Designing a small helical binder against MraZ

The target was the transcriptional regulator MraZ from the Bacteroidota/Chlorobiota group, possibly a single domain of it. Every structure and outcome here was computed, and none was measured.

Target sequence: MFNSRYECKVDAKGRLALPAKIKAAIPESNGSELYLRYGDDGCLALYTEVEFKKLYNQINSLSDRDPVLRKIKRSFFDGLVTVELDNAGRFLIPKNFMAFASIEKDAYVIGLGSYVEIWSPEKYENNVVSDQAELSELMDKYLS

Starting binder, 64 residues: SIIRKILKKKRKPLMNQISGYMDIIIEIEENENPSEDDKKKLARSKAIVKRLEAEYAFVMRLLQ

Modelled complex:
């Protein structure tokens, strides 16, 4: 289970080191390969193999005969890459992914339960509910 | 398949080699007064990374 917010830096070669607690939450059976995609709201999303296969199966089941569904498939796969963790838990973020998410030197790594998001700090601050009373009301509304 | 398993096993050693040379490159490039030996090591390390990245990309294409 991935949780918490971590403030990270991207080095001059575009490598990001996963926070130790995020790395420790990756199942050993997964190995060192992760799946990075263009995420919602202009972030990056990072998945284990098991969690990525769930999303992949949904996307891959879309009909190739419908032009709208083909556009979805093209966009999904265009914004997807596999990444490999080195022994220090670092992976390379491709330049087009850095540009998509507006990430330069600073990044937030966010645990979202089954997957991880990687944000520019500025974009993240615009996409979180920081007022705890507002959060409580929204949770009451959407959690029966 | 056996071939896919062999190819998958190549990924991490290649990435670790790439990362090691990237560490060297960053260290030298952050040095404001690199020696002549540092400059030669930098050039060699960049050439090695380029070759290793091409090899990694080839492995990933075969696994596609």
């Amino acid at each position: 289970m991935f949780n918490s917010r971590y403030e990270c830096k991207v080095d001059a070669k575009g490598r990001l080191a996963l926070p130790a607690k995020i790395k420790a939450a990756i199942p050993e059976s997964n190995g060192s390969e992760l799946y990075l995609r263009y995420g919602d709201d202009g972030c990056l999303a990072l998945y284990t193999e098991v969690e990525f296969k769930k999303l992949y199966n949904q996307i891959n089941s879309l009909s190739d005969r419908d032009p709208v569904l083909r556009k979805i498939k093209r966009s999904f796969f265009d914004g997807l890459v596999t990444v490999e963790l080195d022994n220090a838990g670092r992976f390379l973020i491709p330049k087009n992914f850095m540009a998509f998410a507006s990430i330069e030197k600073d990044a937030y790594v966010i645990g979202l339960g089954s997957y991880v998001e990687i944000w520019s700090p500025e974009k993240y601050e615009n996409n979180v509910v920081s007022d705890q009373a507002e959060l409580s009301e929204l949770m009451d509304k959407y959690l029966s | 398949s056996i071939i896919r398993k062999i190819l998958k096993k190549k990924r991490k050693p290649l990435m670790n080699q790439i990362s090691g040379y990237m560490d060297i490159i960053i260290e030298i490039e952050e040095n404001e007064n690199p020696s002549e030996d540092d400059k030669k090591k930098l050039a060699r390390s960049k050439a090695i990374v380029k070759r290793l990245e091409a090899e990694y990309a080839f492995v990933m294409r075969l696994l596609q």

The site comprised the target's strand residues R15, E33, T82, E84, R90 and L92, and its loop residues D11, A12, K13, S32, D86 and N87. The binder met it mainly through its first helix. Each step mutated the working design, the best so far, and was compared with it. Mutated positions are always the binder's.

Step 1. The mutations were K to M at position 12, D to E at 23 and Y to F at 56. K12 had rested against the target's S32 and N87, D23 had formed salt bridges with its R15 and R90, and Y56 had grazed its E84. Engagement was predicted to be severely impaired. No reliable pose emerged. A longer acid might fit poorly between the arginines, but no single mutation could be blamed.

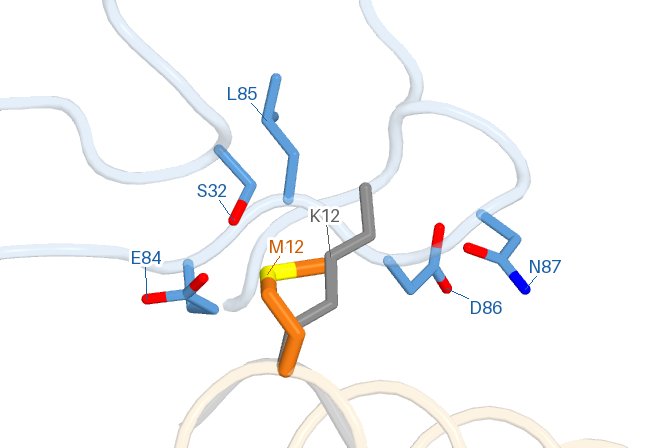
K to M at position 12, overlaid on the earlier pose near target S32, E84 and N87, with the old side chain gray, the new one orange and target residues blue. Only one of the repeated predictions is pictured each time, with dashes for its possible hydrogen bonds; the text goes by what most predictions agree on, which may be fewer bonds.

Step 2. K to L at position 12 came with S to E at 19. K12 had touched the target's S32 and N87, while S19 had hydrogen-bonded to its D86 and, through a backbone contact, R15. The pair was computed to be strongly affinity-reducing. The binder could not be placed with confidence, perhaps because the glutamate brought negative charge up to the target's D86.

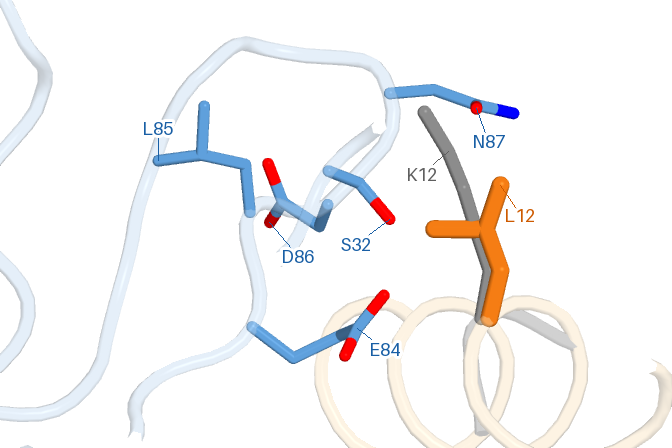
K to L at position 12, overlaid on the earlier pose near target S32, D86 and N87.

Step 3. K to L at position 12 was next paired with S to H at 19, replacing the same contacts with target S32, N87, D86 and R15. The predicted consequence for complex formation was a loss. L12 lay against the target's D86. H19 hydrogen-bonded to target R15 and touched D86, R90 and F91, but the hydrogen bond to D86 disappeared, as did binder I26's contact with target A12. Only position 19 differed from step 2, so histidine appeared less disruptive there than glutamate.

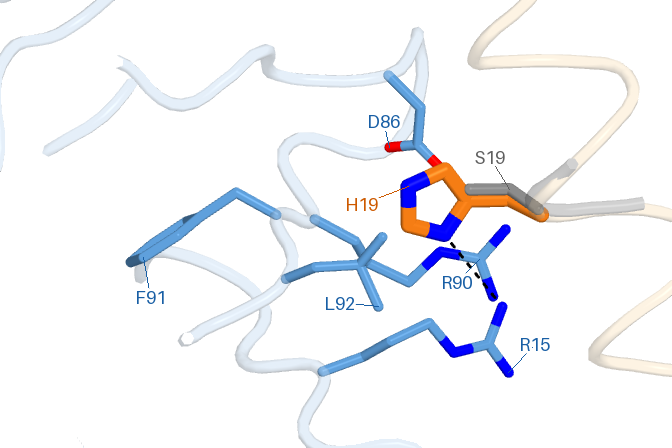
S to H at position 19, with target R15, D86, R90 and F91.

Step 4. The mutations were M to S at position 15, N to K at 16 and S to Q at 19. M15 had packed against the target's E84 and D86, N16 had hydrogen-bonded to its N87, backbone included, and S19 had bonded to its D86 and R15. The complex was expected to form far less readily. No dependable pose remained, plausibly because packing and short-range hydrogen bonds were disturbed together.

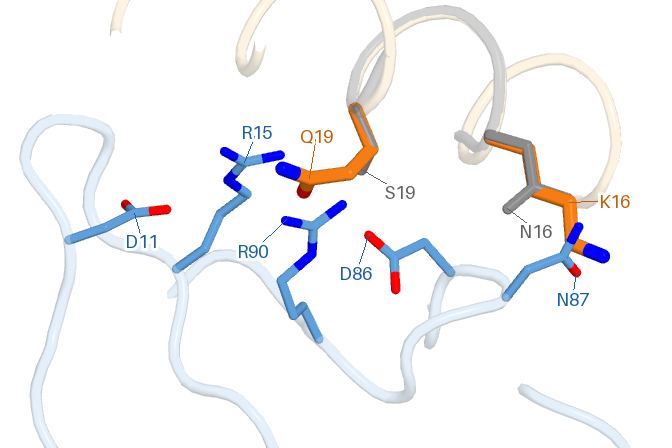
N to K at position 16 and S to Q at 19, overlaid on the earlier pose near target R15, D86 and N87.

Step 5. M to F at position 22 came with K to A at 40. M22 had lain against the target's K13 and R15, while K40, in the second helix, had no lasting contact. This variant was predicted to bind more tightly and became the working design. F22 kept both partners, and A40 stayed off the interface. An aromatic ring may suit these long, positively charged side chains, though its effect was not isolated.

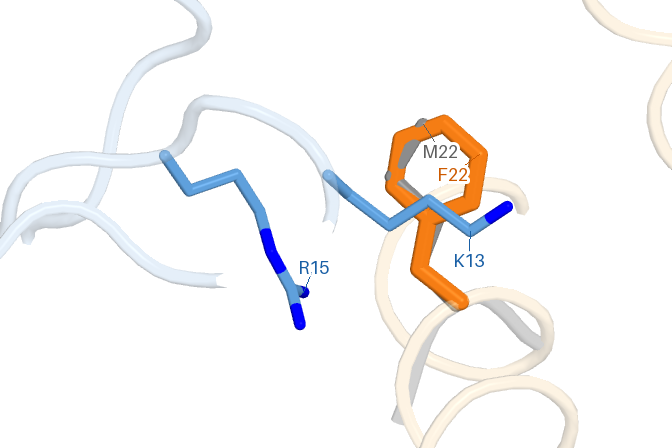
M to F at position 22, with target K13 and R15.

Step 6. The mutations were P to S at position 13, I to Q at 25 and P to A at 34. Only I25 had consistently touched the target, at K13. Modelled engagement was enhanced, and all three were carried forward. Q25 added a hydrogen bond to the target's K13 while still packing against it, and binder E29 gained a salt bridge to that lysine. S13 and A34 made no stable contacts. Polar partners probably suited the lysine's tip, although removing a proline from the first helix could also have helped.

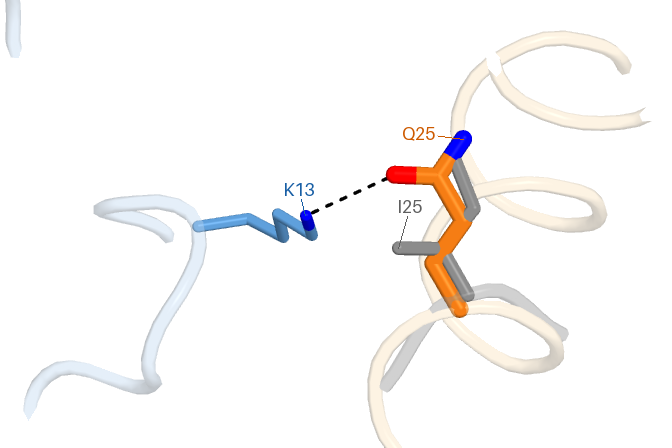
I to Q at position 25, with target K13.

Step 7. The mutations were R to Q at position 11, K to T at 12 and Y to D at 56. R11 had formed salt bridges with the target's E33 and E84, K12 had touched its S32, and Y56 had brushed its E84. The set was predicted to be sharply affinity-reducing. The pose changed, with T12 just reaching target D64 and neither Q11 nor D56 holding a contact. Removing positive charge and adding negative charge likely clashed with the needs of this acidic patch.

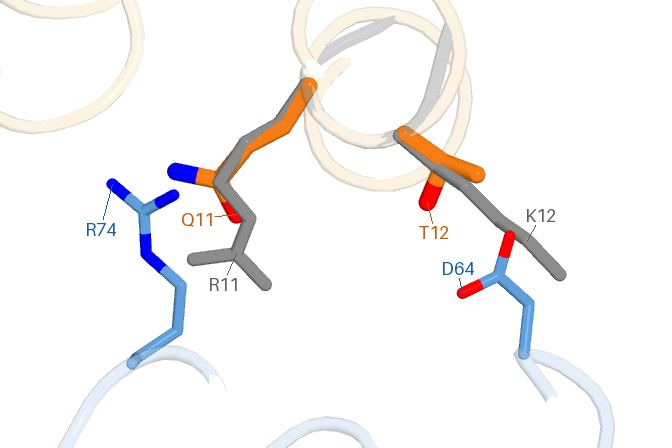
K to T at position 12 and R to Q at 11, with the old binder overlaid on the new pose near target D64 and R74.

Step 8. F to E at position 22 came with I to K at 26. F22 had covered the target's K13 and R15, and I26 its D11 and K13. The computed effect on complex formation was a large loss. No convincing pose was found. Although oppositely charged partners were nearby, nonpolar packing seemed to matter more here.

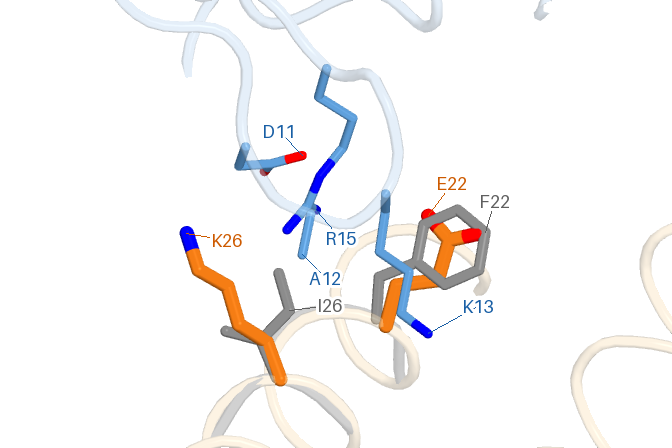
F to E at position 22 and I to K at 26, overlaid on the earlier pose near target D11, K13 and R15.

Step 9. D to F at position 23 came with E to Q at 29. D23 had been paired with the target's R15 and R90, and E29 with its K13. The complex was predicted to form much less readily. In a different pose, F23 skimmed target N57, while Q29 hydrogen-bonded to target E49 and K53 and touched V50. The acids had probably held the helix against the basic patch.

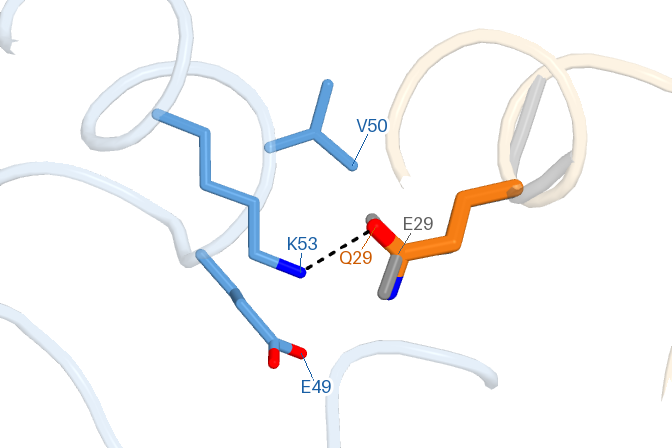
E to Q at position 29, with the old binder overlaid on the new pose near target E49, V50 and K53.

Step 10. The mutations were K to H at position 12, M to K at 15 and N to Q at 16. K12 had touched the target's S32, M15 its E84, and N16 its D86 and N87, hydrogen-bonding to the latter. This variant was expected to bind far less tightly. Its placement was uncertain. As in step 4, positions 15 and 16 changed together, suggesting that methionine's packing, asparagine's exact reach, or both mattered.

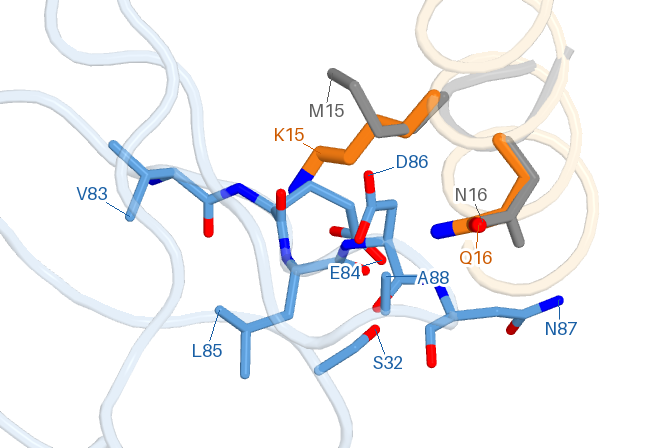
M to K at position 15 and N to Q at 16, overlaid on the earlier pose near target E84, D86 and N87.

Step 11. K to M at position 12 came with F to H at 22. K12 had contacted the target's S32, and F22 its K13 and R15. Predicted engagement was impaired. M12 only grazed target S32 and E84, and H22 kept K13 but lost R15. Binder Y56 gained a hydrogen bond to target E84, which apparently did not make up for the thinner packing.

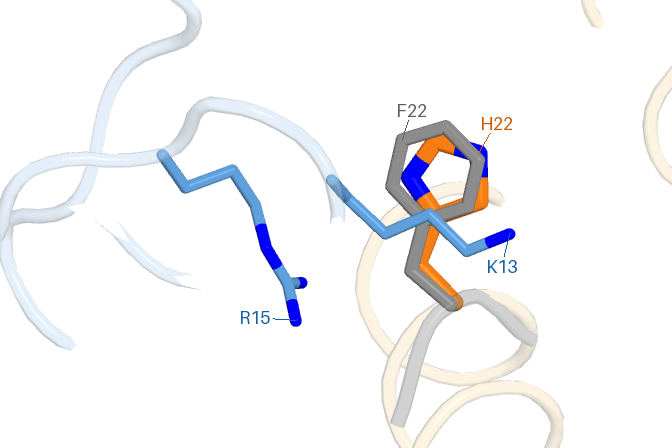
F to H at position 22, with target K13 and R15.

Step 12. The mutations were E to P at position 32, A to G at 54 and M to D at 60. Loop residue E32 and second-helix residue A54 had no regular target contact, and M60 had just brushed the target's T82. The set was computed to be affinity-enhancing and entered the working design. P32 and G54 remained off the interface, and D60 sat near the target's like-charged E33. These contacts did not explain the gain.

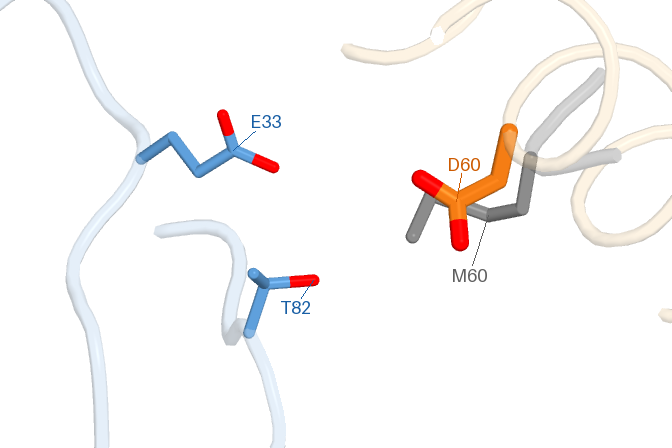
M to D at position 60, with target E33 and T82.

Step 13. I to R at position 26 came with D to N at 60. I26 had packed against the target's D11 and K13, and D60 had lain near its E33. The predicted result for complex formation was a heavy loss. N60 lightly touched target E33 and T82. R26 formed a salt bridge with target D11 but also approached R15 and R90, so repulsion and lost packing may have outweighed the new pairing.

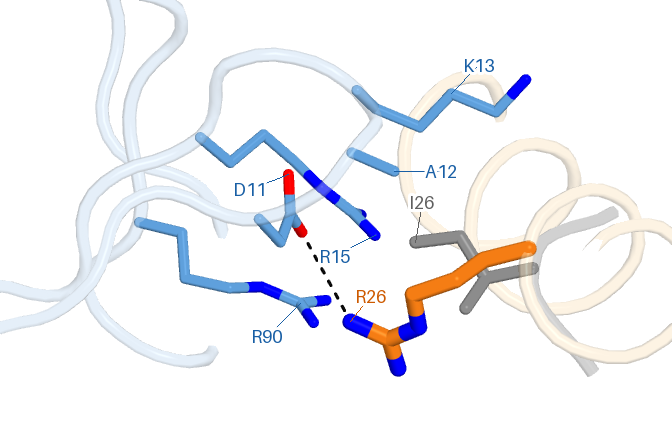
I to R at position 26, with target D11, K13, R15 and R90.

Step 14. M to R at position 15 came with D to R at 23. M15 had rested on the target's E84, D86 and L92, and D23 had bridged its R15 and R90. The modelled complex formed far less readily. The binder shifted, setting its new R15 against target F77 and R23 against target N57. Reversing the charge opposite two arginines likely helped displace it.

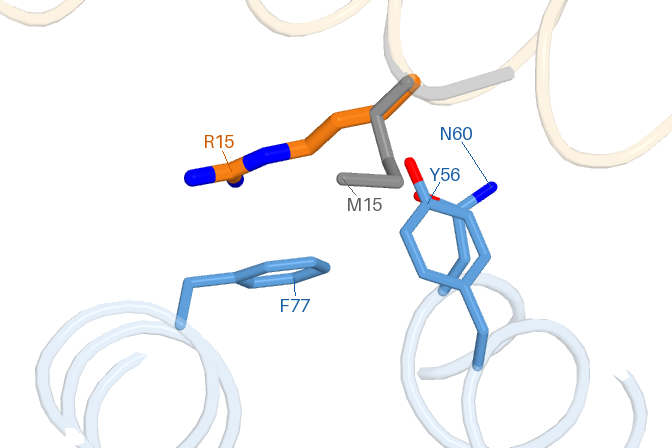
M to R at position 15, with the old binder overlaid on the new pose near target Y56, N60 and F77.

Step 15. The mutations were K to A at position 12, F to G at 22 and D to Y at 23. K12 had touched the target's S32, F22 its K13, R15 and L92, and D23 had paired with its R15 and R90. This variant was predicted to bind much less tightly. No trustworthy pose resulted, presumably because the ring and the salt bridges vanished together.

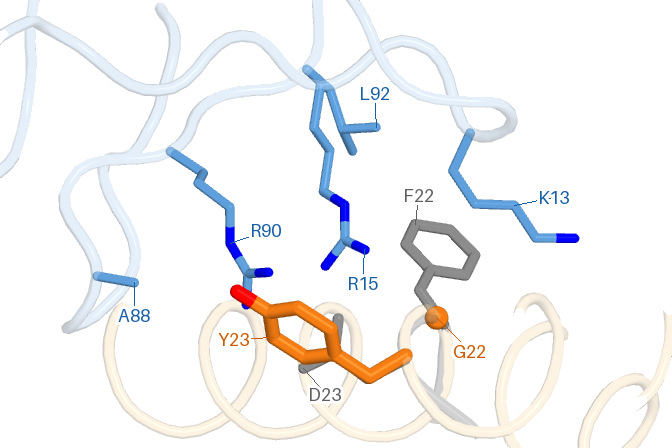
D to Y at position 23 and F to G at 22, overlaid on the earlier pose near target K13, R15, R90 and L92.

Step 16. The mutations were Q to R at position 25, I to E at 26 and Y to W at 56. Q25 had hydrogen-bonded to the target's K13, I26 had packed against its D11 and K13, and Y56 against its E84. Engagement was expected to be greatly impaired. The pose was unresolved. R25 may have repelled the target's K13, and position 26 again lost its nonpolar side chain.

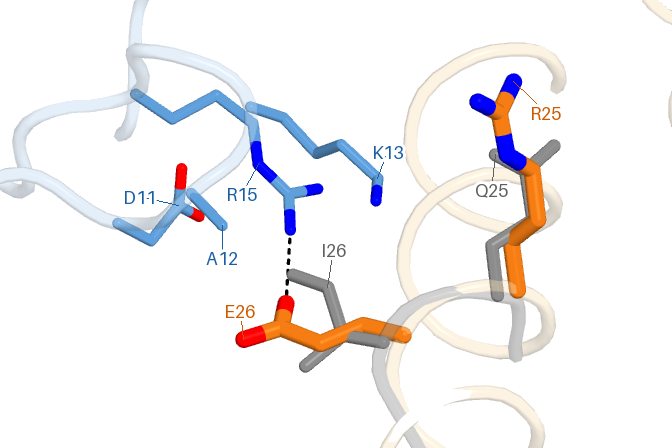
I to E at position 26 and Q to R at 25, with target D11, K13 and R15.

The best design came from step 12 and carried the mutations of steps 5, 6 and 12. It had a confidently modelled interface and was predicted to bind far better than the start.

Final sequence: SIIRKILKKKRKSLMNQISGYFDIQIEIEENPNASEDDKAKLARSKAIVKRLEGEYAFVDRLLQ

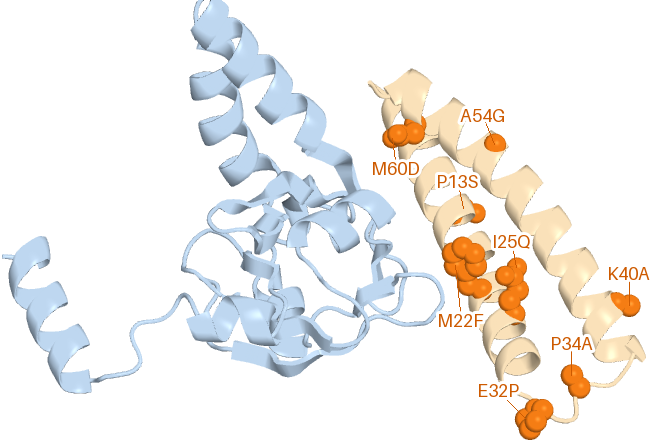
The final complex, with the target pale blue, the binder pale orange and side chains differing from the start as orange spheres.

The predictions favored a first helix matched to the target's charged patches, although mutations always came in groups and individual roles remained inferences. On the acidic side, they favored positive R11 against target E33 and E84, K12 beside target S32, and nonpolar M15 over target E84, D86 and L92. Short polar N16 and S19 supplied hydrogen bonds to target N87 and D86. On the basic side, they favored aromatic F22 over target K13 and R15, acidic D23 between target R15 and R90, and nonpolar I26 against target D11 and K13. Polar Q25 and acidic E29 met that same lysine. The predictions argued against removing the charges at binder positions 11 and 23, enlarging 16 or 19, and placing charged side chains at the packing positions 15, 22 and 26, even with an opposite charge nearby.